# Side-chain replacements in an antibody Fv modelled against a Comamonas excisionase

The surface that this antibody Fv covers on the Comamonas excisionase is built from β-strands, their adjoining loops and a few helical residues. Aromatic and aliphatic side chains form a hydrophobic patch on the strands, with charged residues around it. All structures and binding effects described here come from computation, and none has been measured at the bench.

Target sequence: MKQTETATAATRDTVRTDPGQEPSVDWVLAEKYEELTGVTPMAVHNRRRAGVWLDGKHCAVVARRLYVNIKEADKWIQSQISPRRLA

Starting Fv: VH: EVQLVESGGGLIQPGGSLRLSCAASGFTLSSYLMSWVRQAPGKGLEWVSVIFRDGVTSYADSVKGRFTISRDNSKNTLYLQMSSLRAEDTAVYYCARMGILYFDYWGQGTMVTVSS VL: DIQMTQSPFTLSASVGDRVTITCRASQSSNTVVNWYQQKPGKAPKLLIYATNNRASGVPSRFSGSESGTDFTLTISSLQPEDFATYYCQQNSSKGLTFGQGTKVEIK

Folding the sequences together gives this model.
């Protein structure tokens, strides 16, 4: 029995079995991301344009403001760290 | 549970003013982007305005200079001050919470009718 | 600047049918599309976010996908409660934009 299905029966009409009262703070403005990481908003734009950071996953533009998902950005960065090369 | 309850709609003459309220419960309003979205009778959805977590606001071109989105964080309430109302502003107005890219919770809406 | 064109505007279908609704971007994009359901007299309800993720509590018969510039909502076996109007939506530099809607009606 899946937990979601049991909760879905109780919360179906709300649809919004949301993550709770406090927001996910995963999303920050690109300027804030630069303060946290040193990655510039231009670098974020470049990753977005190249298609390596996807809208809705790593980044988002909302009414001309660029956001970064910190968790997804970290996952992507970790996926770019090569294991030791066989050398 | 997340709930949004709009109020303040009604019948108003062209050129009039009206303030809509949206009482939020189940979450801290200032921790989310919040929007107003409207729907004219028999028509589709139209985004109206957003307030960001840091208090910055943005508006659709159709309402710029006439509408003001605001919030009172101590009351956990979102507002839309509408002025210089026109017949084309006639719509159901929804308060909506944003998960950045999408509207994850909506109120039931409040009807604004602008006519003589 | 990306424009979204939703089609069809109206769709007649029977219970059990597979239903497909499309939003087309005006150019190749790395953006995502969200989908909402609205029943008469009710507020919209989020169905699919970020192109292919079902919102909590949404039945598995709803799915979203992308191919080229087309974003698609599919209902694999239409149920009586699925007769409604469906909207796509995306965020852009111009603000938050909805498609025109697709009304799914009883055939």
């Amino acid at each position: 029995m899946k937990q979601t299905e049991t909760a879905t029966a109780a919360t179906r009409d709300t649809v919004r079995t949301d993550p709770g009262q406090e927001p996910s703070v995963d999303w920050v403005l690109a300027e804030k991301y630069e303060e946290l990481t040193g990655v510039t908003p231009m670098a974020v734009h470049n990753r977005r344009r190249a298609g390596v950071w996807l809208d809705g996953k790593h980044c988002a533009v909302v009414a001309r403001r660029l956001y970064v998902n910190i968790k997804e950005a970290d996952k992507w960065i970790q996926s770019q760290i090569s294991p030791r090369r066989l050398a | 549970e997340v709930q949004l309850v709009e109020s303040g709609g009604g019948l108003i003459q062209p050129g009039g003013s009206l303030r809509l309220s949206c009482a939020a419960s189940g979450f801290t309003l200032s921790s989310y982007l919040m929007s107003w979205v409207r729907q004219a009778p028999g028509k589709g959805l139209e985004w109206v305005s957003v307030i960001f977590r840091d208090g910055v606001t943005s508006y659709a071109d159709s309402v710029k200079g006439r509408f003001t989105i605001s919030r009172d964080n101590s009351k956990n309430t979102l507002y839309l001050q509408m002025s210089s109302l026109r017949a084309e502003d006639t719509a159901v107005y929804y308060c909506a919470r944003m998960g950045i890219l999408y509207f994850d919770y909506w109120g039931q809406g409040t009807m604004v009718t602008v006519s003589s | 600047d990306i424009q979204m064109t939703q089609s069809p505007f109206t769709l007649s279908a029977s219970v059990g049918d597979r239903v497909t609704i499309t939003c087309r971007a005006s150019q190749s994009s790395n953006t995502v599309v969200n989908w909402y359901q609205q029943k008469p007299g009710k507020a919209p309800k989020l169905l699919i976010y970020a192109t292919n993720n079902r919102a909590s509590g949404v039945p598995s018969r709803f799915s979203g996908s992308e191919s080229g510039t087309d974003f698609t909502l599919t209902i694999s076996s239409l149920q009586p409660e699925d007769f409604a109007t469906y909207y796509c939506q995306q965020n852009s530099s111009k603000g938050l934009t909805f498609g025109q809607g697709t009304k799914v009606e009883i055939k």

HC and LC mark the binder's heavy and light chains, which are numbered sequentially rather than by an antibody scheme. At the outset, HC Leu33, Phe52 and Ile100 together cover target Trp27, Val62 and Tyr67, while HC Asp54 pairs with target Arg65. Each mutant is made from, and compared with, the best design so far, called the template.

## HC p.Ile100Val

HC p.Ile100Val, in CDR-H3, is predicted to weaken binding. The isoleucine rests against target Trp27 and Tyr67. Valine is one carbon smaller and may cover these rings less well in this setting, but the mutant has no reliable pose to confirm it.

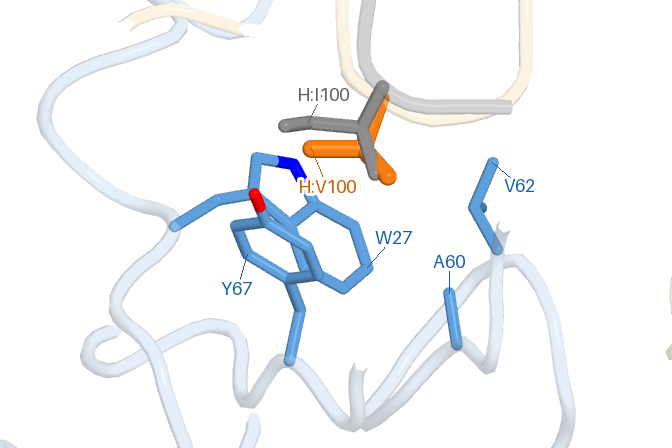
HC p.Ile100Val is shown with the old side chain in gray, the new one in orange, and target Trp27, Ala60, Val62 and Tyr67 in blue. In every panel, a dashed line is a polar contact in that particular model; the text goes by what most predictions agree on, which may be fewer bonds.

## HC p.Tyr105Thr

HC p.Tyr105Thr leaves predicted binding about the same and is not retained. This CDR-H3 position gives up its hydrogen bond and packing with target Asp18. HC Tyr102 meanwhile settles against target Gly20 and bonds to its backbone, which may offset the loss.

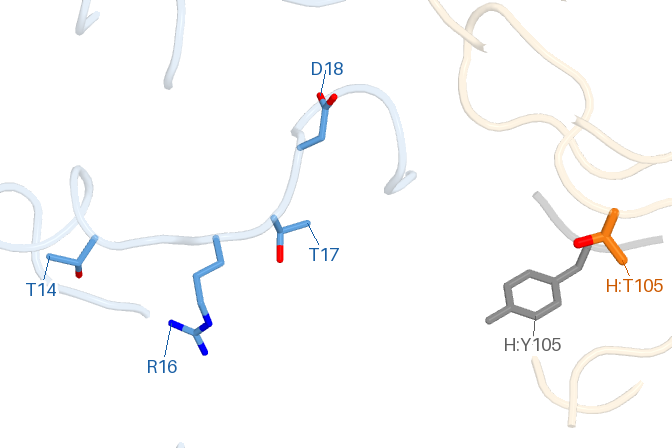
HC p.Tyr105Thr appears beside target Thr14, Arg16, Thr17 and Asp18.

## HC p.Asp54Trp

The CDR-H2 mutant HC p.Asp54Trp is a far poorer predicted binder. Aspartate forms a salt bridge with target Arg65, which the bulky, neutral indole cannot reproduce. The mutant cannot be placed with confidence, so lost charge and crowding both remain possible causes.

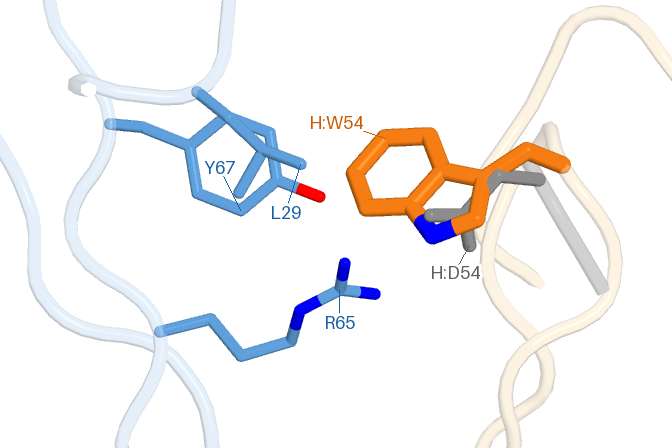
HC p.Asp54Trp is laid onto the template's pose near target Leu29, Arg65 and Tyr67.

## HC p.Arg53Met

HC p.Arg53Met scores below the template. The CDR-H2 arginine donates a hydrogen bond to the backbone of target Trp27. Methionine offers a long side chain without a donor, a plausible reason for the loss, although its own placement is uncertain.

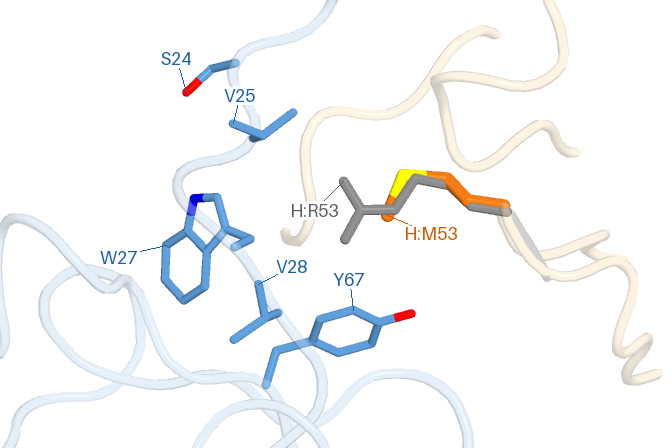
HC p.Arg53Met is overlaid on the template's pose with target Ser24, Val25, Trp27, Val28 and Tyr67.

## LC p.Leu96Tyr

A predicted loss follows LC p.Leu96Tyr in CDR-L3. The leucine only grazes target Val62, and the mutant yields no dependable pose. The larger, more polar ring may fit badly, but so slight a contact explains little.

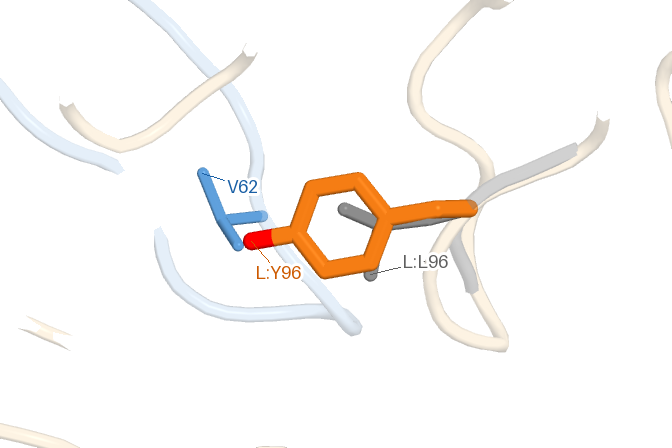
LC p.Leu96Tyr is superposed on the template's pose beside target Val62.

## HC p.Leu33Tyr and LC p.Ser93Gly

Together, HC p.Leu33Tyr and LC p.Ser93Gly are predicted to weaken binding greatly. In the template, the CDR-H1 leucine lies against target Val62 and the CDR-L3 serine brushes target Arg64. Tyrosine might crowd the hydrophobic patch, but the mutant's pose is unresolved and neither replacement is tested alone on this template.

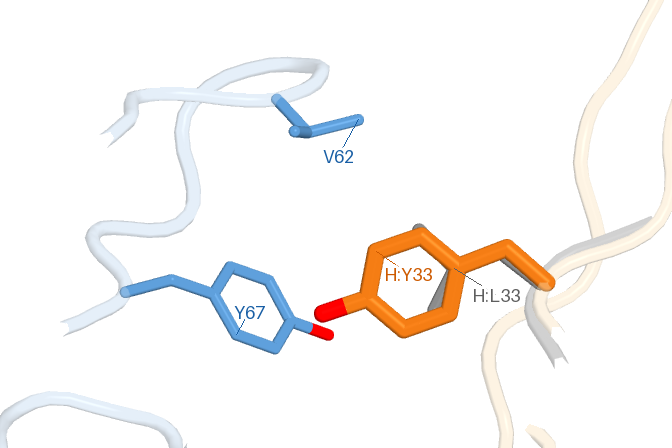
HC p.Leu33Tyr is laid onto the template's pose next to target Val62 and Tyr67.

## LC p.Ser92Thr

LC p.Ser92Thr scores about level with the template, which stays in place. The CDR-L3 serine has only marginal contact with target Ala63 and Arg64. With threonine the pose shifts and this position makes no lasting contact, suggesting that the serine side chain has little to lose.

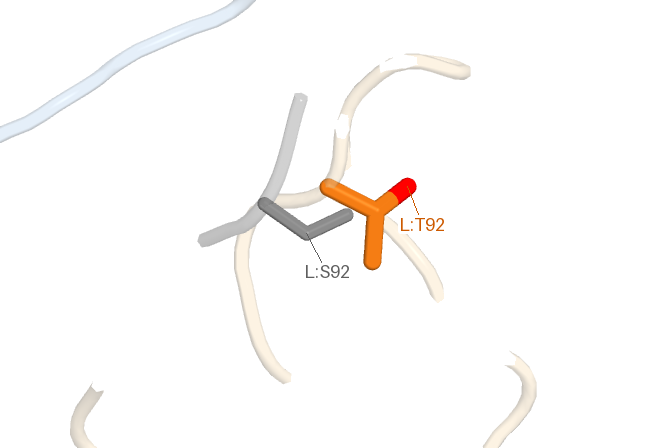
LC p.Ser92Thr is shown with no target residue near enough to draw.

## LC p.Ser92Gly

LC p.Ser92Gly is predicted to strengthen binding, and this mutant becomes the template. Glycine itself only skims target Val61 and Ala63, but neighbouring LC Ser93 gains a backbone-to-backbone hydrogen bond with target Arg64. Glycine allows backbone angles that serine and threonine disfavor, which may let CDR-L3 align with the target loop.

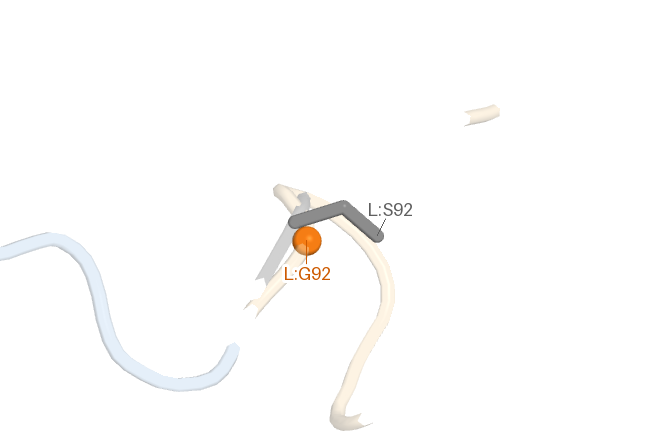
LC p.Ser92Gly is seen in close-up, with no target residue within drawing range.

## HC p.Val56Asn and LC p.Ser56Gly

The mutant combining HC p.Val56Asn and LC p.Ser56Gly is predicted to bind much worse. The CDR-H2 valine leans on target Arg65, whereas the CDR-L2 serine scarcely reaches target Pro19 and Gly20. Polar asparagine may support the arginine's aliphatic stem poorly, but no trustworthy pose emerges and the two effects cannot be separated.

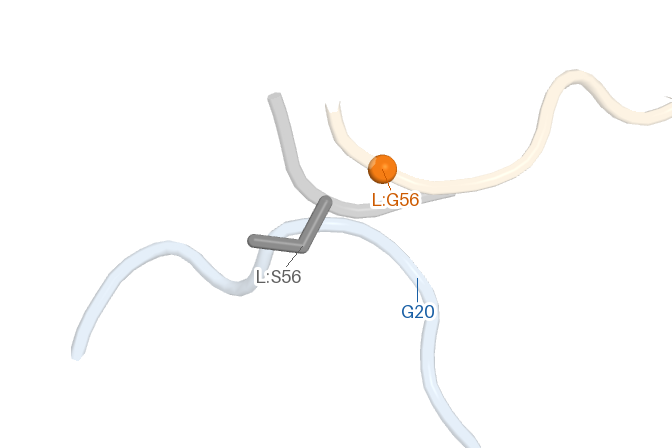
LC p.Ser56Gly is drawn with target Gly20.

## HC p.Asp54Gly

HC p.Asp54Gly brings a large predicted loss. The carboxylate that pairs with target Arg65 is again removed, and the pose is again uncertain. Since glycine and tryptophan both fare badly, missing charge is a likelier common cause than excess bulk.

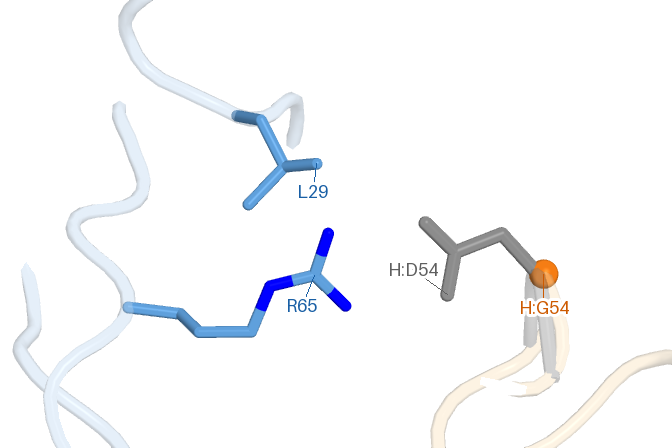
HC p.Asp54Gly is overlaid on the template's pose near target Leu29 and Arg65.

## LC p.Lys94Asp

LC p.Lys94Asp gives a better predicted binder and is carried forward. The CDR-L3 lysine hardly meets target Arg64, whose positive charge it shares, while aspartate forms a salt bridge with it. Exchanging likely repulsion for attraction probably explains the gain, and HC Met98 also comes to rest on target Val62.

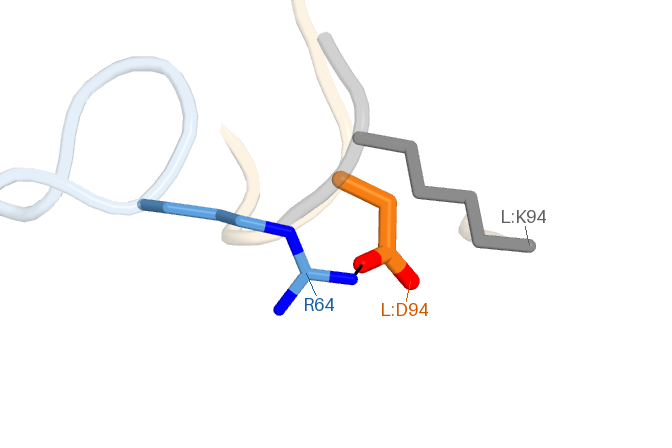
LC p.Lys94Asp is shown with target Arg64, the old binder laid onto the new pose.

## HC p.Phe52Asp and LC p.Thr31Asn

With HC p.Phe52Asp and LC p.Thr31Asn, the Fv scores far below the template. The CDR-H2 phenylalanine spans target Val62, Arg65 and Tyr67, and aspartate trades this packing for a salt bridge to that arginine. In CDR-L1, asparagine meets target Asp55 more fully than threonine does.

The pose shifts, bringing HC Leu33 against target Val62 but breaking hydrogen bonds from LC Asn30 and Gly92 to the backbones of target Arg48 and Ala63, respectively. The new charge pair apparently cannot repay the lost contacts, although neither replacement can be blamed alone.

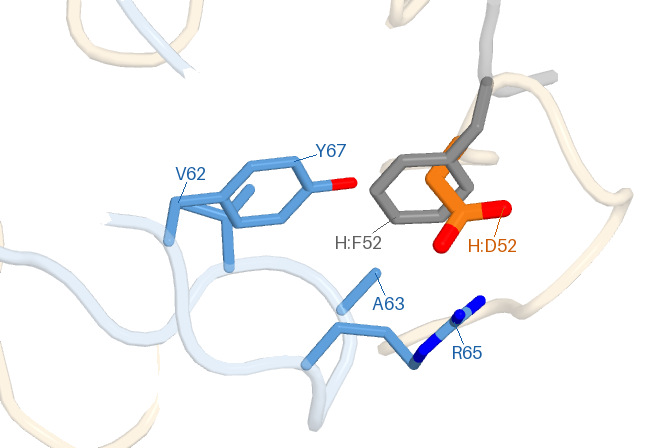
HC p.Phe52Asp appears among target Val62, Ala63, Arg65 and Tyr67.

## HC p.Ser58Pro and LC p.Ser93Thr

Pairing HC p.Ser58Pro with LC p.Ser93Thr is predicted to weaken binding. Locally, both add contact: the CDR-H2 proline presses on target Ala63, which serine only grazes, and threonine keeps the backbone bond to target Arg64 while adding packing and hydrogen bonding there.

In the shifted pose, HC Phe52, HC Leu101 and LC Thr31 gain contacts with target Ala63, Ala60 and Asp55, respectively. However, HC Met98 leaves target Val62, HC Leu101 leaves target Gly56, and LC Gly92 loses its backbone bond to target Ala63. These losses, or strain from the more restrictive residues, may outweigh the additions.

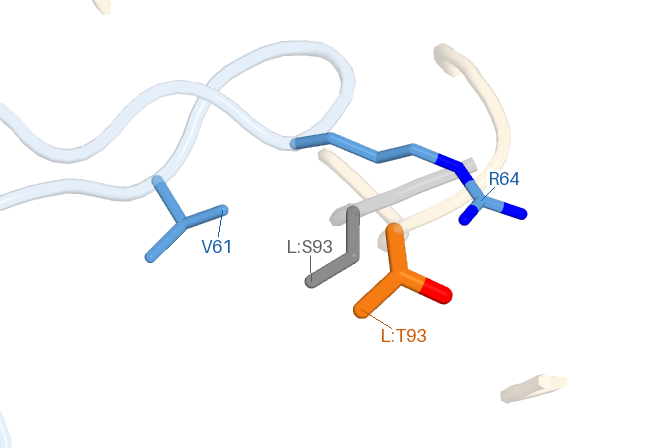
LC p.Ser93Thr is drawn beside target Val61 and Arg64.

## HC p.Asp54Tyr and HC p.Tyr105Ser

HC p.Asp54Tyr with HC p.Tyr105Ser makes a far poorer predicted binder. The replaced residues supply the salt bridge to target Arg65 and, in this template, packing against target Thr17. The mutant has no reliable pose, but the earlier single replacements point to the lost aspartate as the likelier cause.

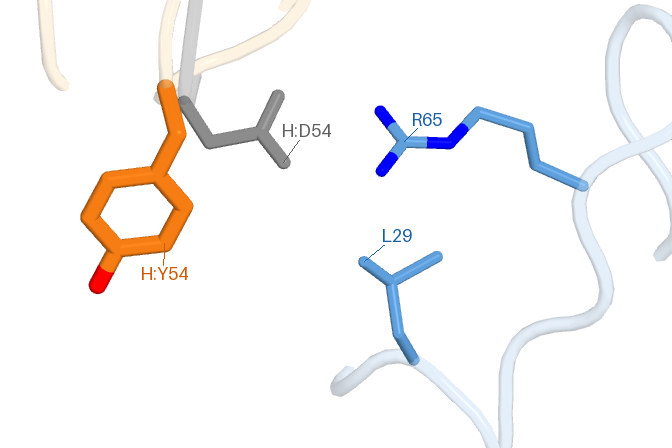
HC p.Asp54Tyr is superposed on the template's pose with target Leu29 and Arg65.

## HC p.Ile100Val with the altered light chain

On the present template, HC p.Ile100Val makes little difference to predicted binding and is not adopted. Valine preserves the packing against target Trp27 and Tyr67, although HC Met98 loses touch with target Val62. The same replacement scores below the starting Fv, so the altered CDR-L3 may help the interface tolerate it.

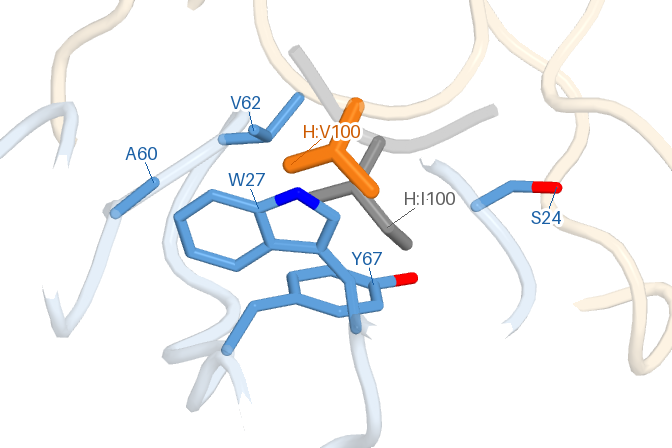
HC p.Ile100Val is shown among target Ser24, Trp27, Ala60, Val62 and Tyr67.

## HC p.Ile100Val and LC p.Ser93Gly

Combining HC p.Ile100Val with LC p.Ser93Gly produces a predicted gain, and both enter the template. Valine still covers target Trp27 and Tyr67, and its backbone now bonds to target Glu22. LC Gly93 keeps the backbone bond to target Arg64, while the one to target Ala63 passes from LC Gly92 to LC Asn91. HC Met98 again leaves target Val62.

Because valine alone is neutral on the same template, the glycine appears to make the difference, at least alongside valine. Added flexibility may let CDR-L3 pair more comfortably with the target backbone.

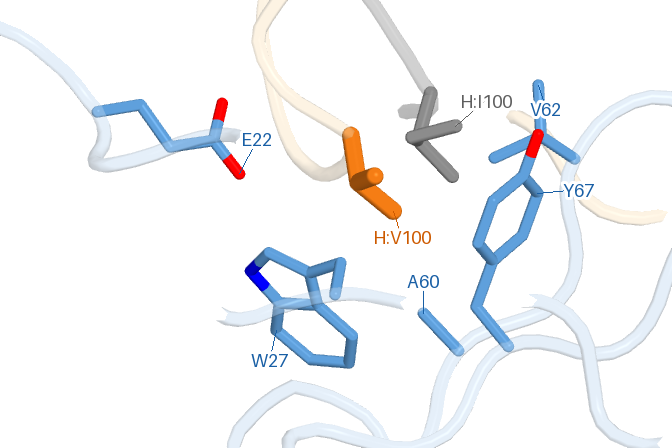
HC p.Ile100Val is drawn with target Glu22, Trp27, Ala60, Val62 and Tyr67.

## LC p.Gly92Pro

The LC p.Gly92Pro mutant is predicted to bind far worse. Glycine lightly touches target Val61 and proline holds no steady contact, but the larger changes lie elsewhere. As the pose moves, LC Asn91 loses its packing on target Val62 and its backbone bond to target Ala63, and HC Ser31 loses its bond to target Ser24. HC Lys64 also approaches the like-charged target Arg64.

New contacts from HC Leu101 to target Ala60 and from LC Asn30 to target Asp55 do not appear to compensate. Proline's ring probably excludes the loop shape that glycine permits.

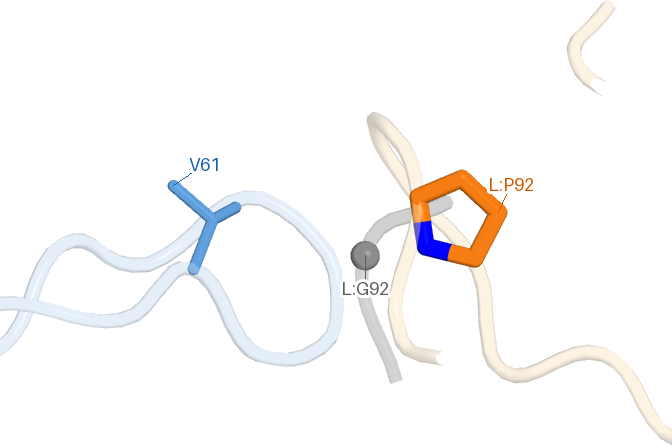
LC p.Gly92Pro appears next to target Val61.

## HC p.Leu33Glu

HC p.Leu33Glu scores below the template. Leucine sits against target Val62, whereas glutamate lies along target Tyr67 and hydrogen-bonds to it. The pose shifts, adding packing of HC Asp54 on target Leu29 and of HC Leu101 on target Ala60, but breaking the backbone bond between LC Asn91 and target Ala63. Placing a charge at a hydrophobic patch may cost more than the new contacts return.

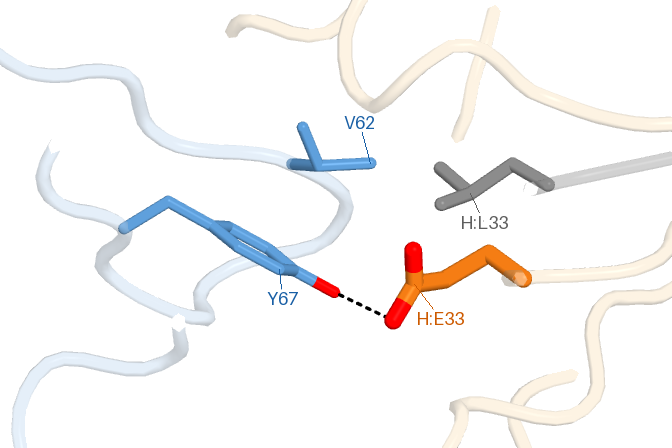
HC p.Leu33Glu is shown with target Val62 and Tyr67.

## The resulting Fv and what the predictions favor

The best design overall carries HC p.Ile100Val with LC p.Ser92Gly, p.Ser93Gly and p.Lys94Asp. It is predicted to bind far better than the starting Fv, and its interface is modelled with confidence.

Final Fv: VH: EVQLVESGGGLIQPGGSLRLSCAASGFTLSSYLMSWVRQAPGKGLEWVSVIFRDGVTSYADSVKGRFTISRDNSKNTLYLQMSSLRAEDTAVYYCARMGVLYFDYWGQGTMVTVSS VL: DIQMTQSPFTLSASVGDRVTITCRASQSSNTVVNWYQQKPGKAPKLLIYATNNRASGVPSRFSGSESGTDFTLTISSLQPEDFATYYCQQNGGDGLTFGQGTKVEIK

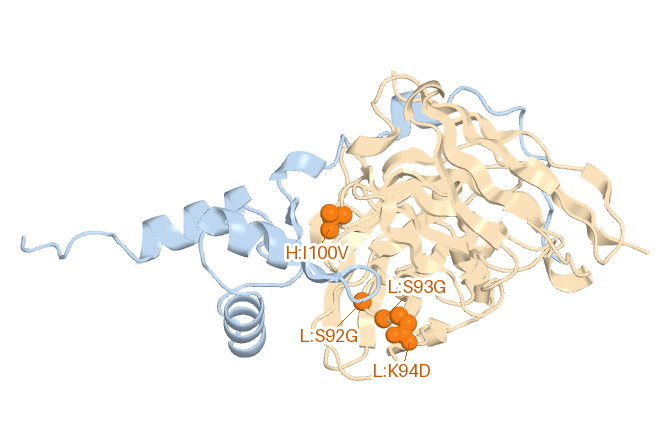
The whole final complex shows the target in pale blue, the binder in pale orange, and side chains that differ from the start as orange spheres.

The predictions favor a hydrophobic centre over target Trp27, Val62 and Tyr67, with leucine at HC 33, phenylalanine at HC 52 and a branched aliphatic residue at HC 100, where the choice of isoleucine or valine depends on context. Beside it they favor acidic partners for the target's arginines: HC Asp54 for Arg65 and LC Asp94 for Arg64. HC Val56 adds nonpolar packing against target Arg65, and HC Arg53 supplies hydrogen bonds to the backbones of target Ser24 and Trp27. CDR-H3 also bonds to target Glu22, while HC Tyr105 appears more dispensable.

In CDR-L3, glycines at LC 92 and 93 are preferred, probably because they ease backbone pairing with target Ala63 and Arg64. The predictions argue against removing the charge at HC 54 or the donor at HC 53, introducing charge into the hydrophobic centre, enlarging LC Leu96 to tyrosine, and stiffening LC 92 with proline.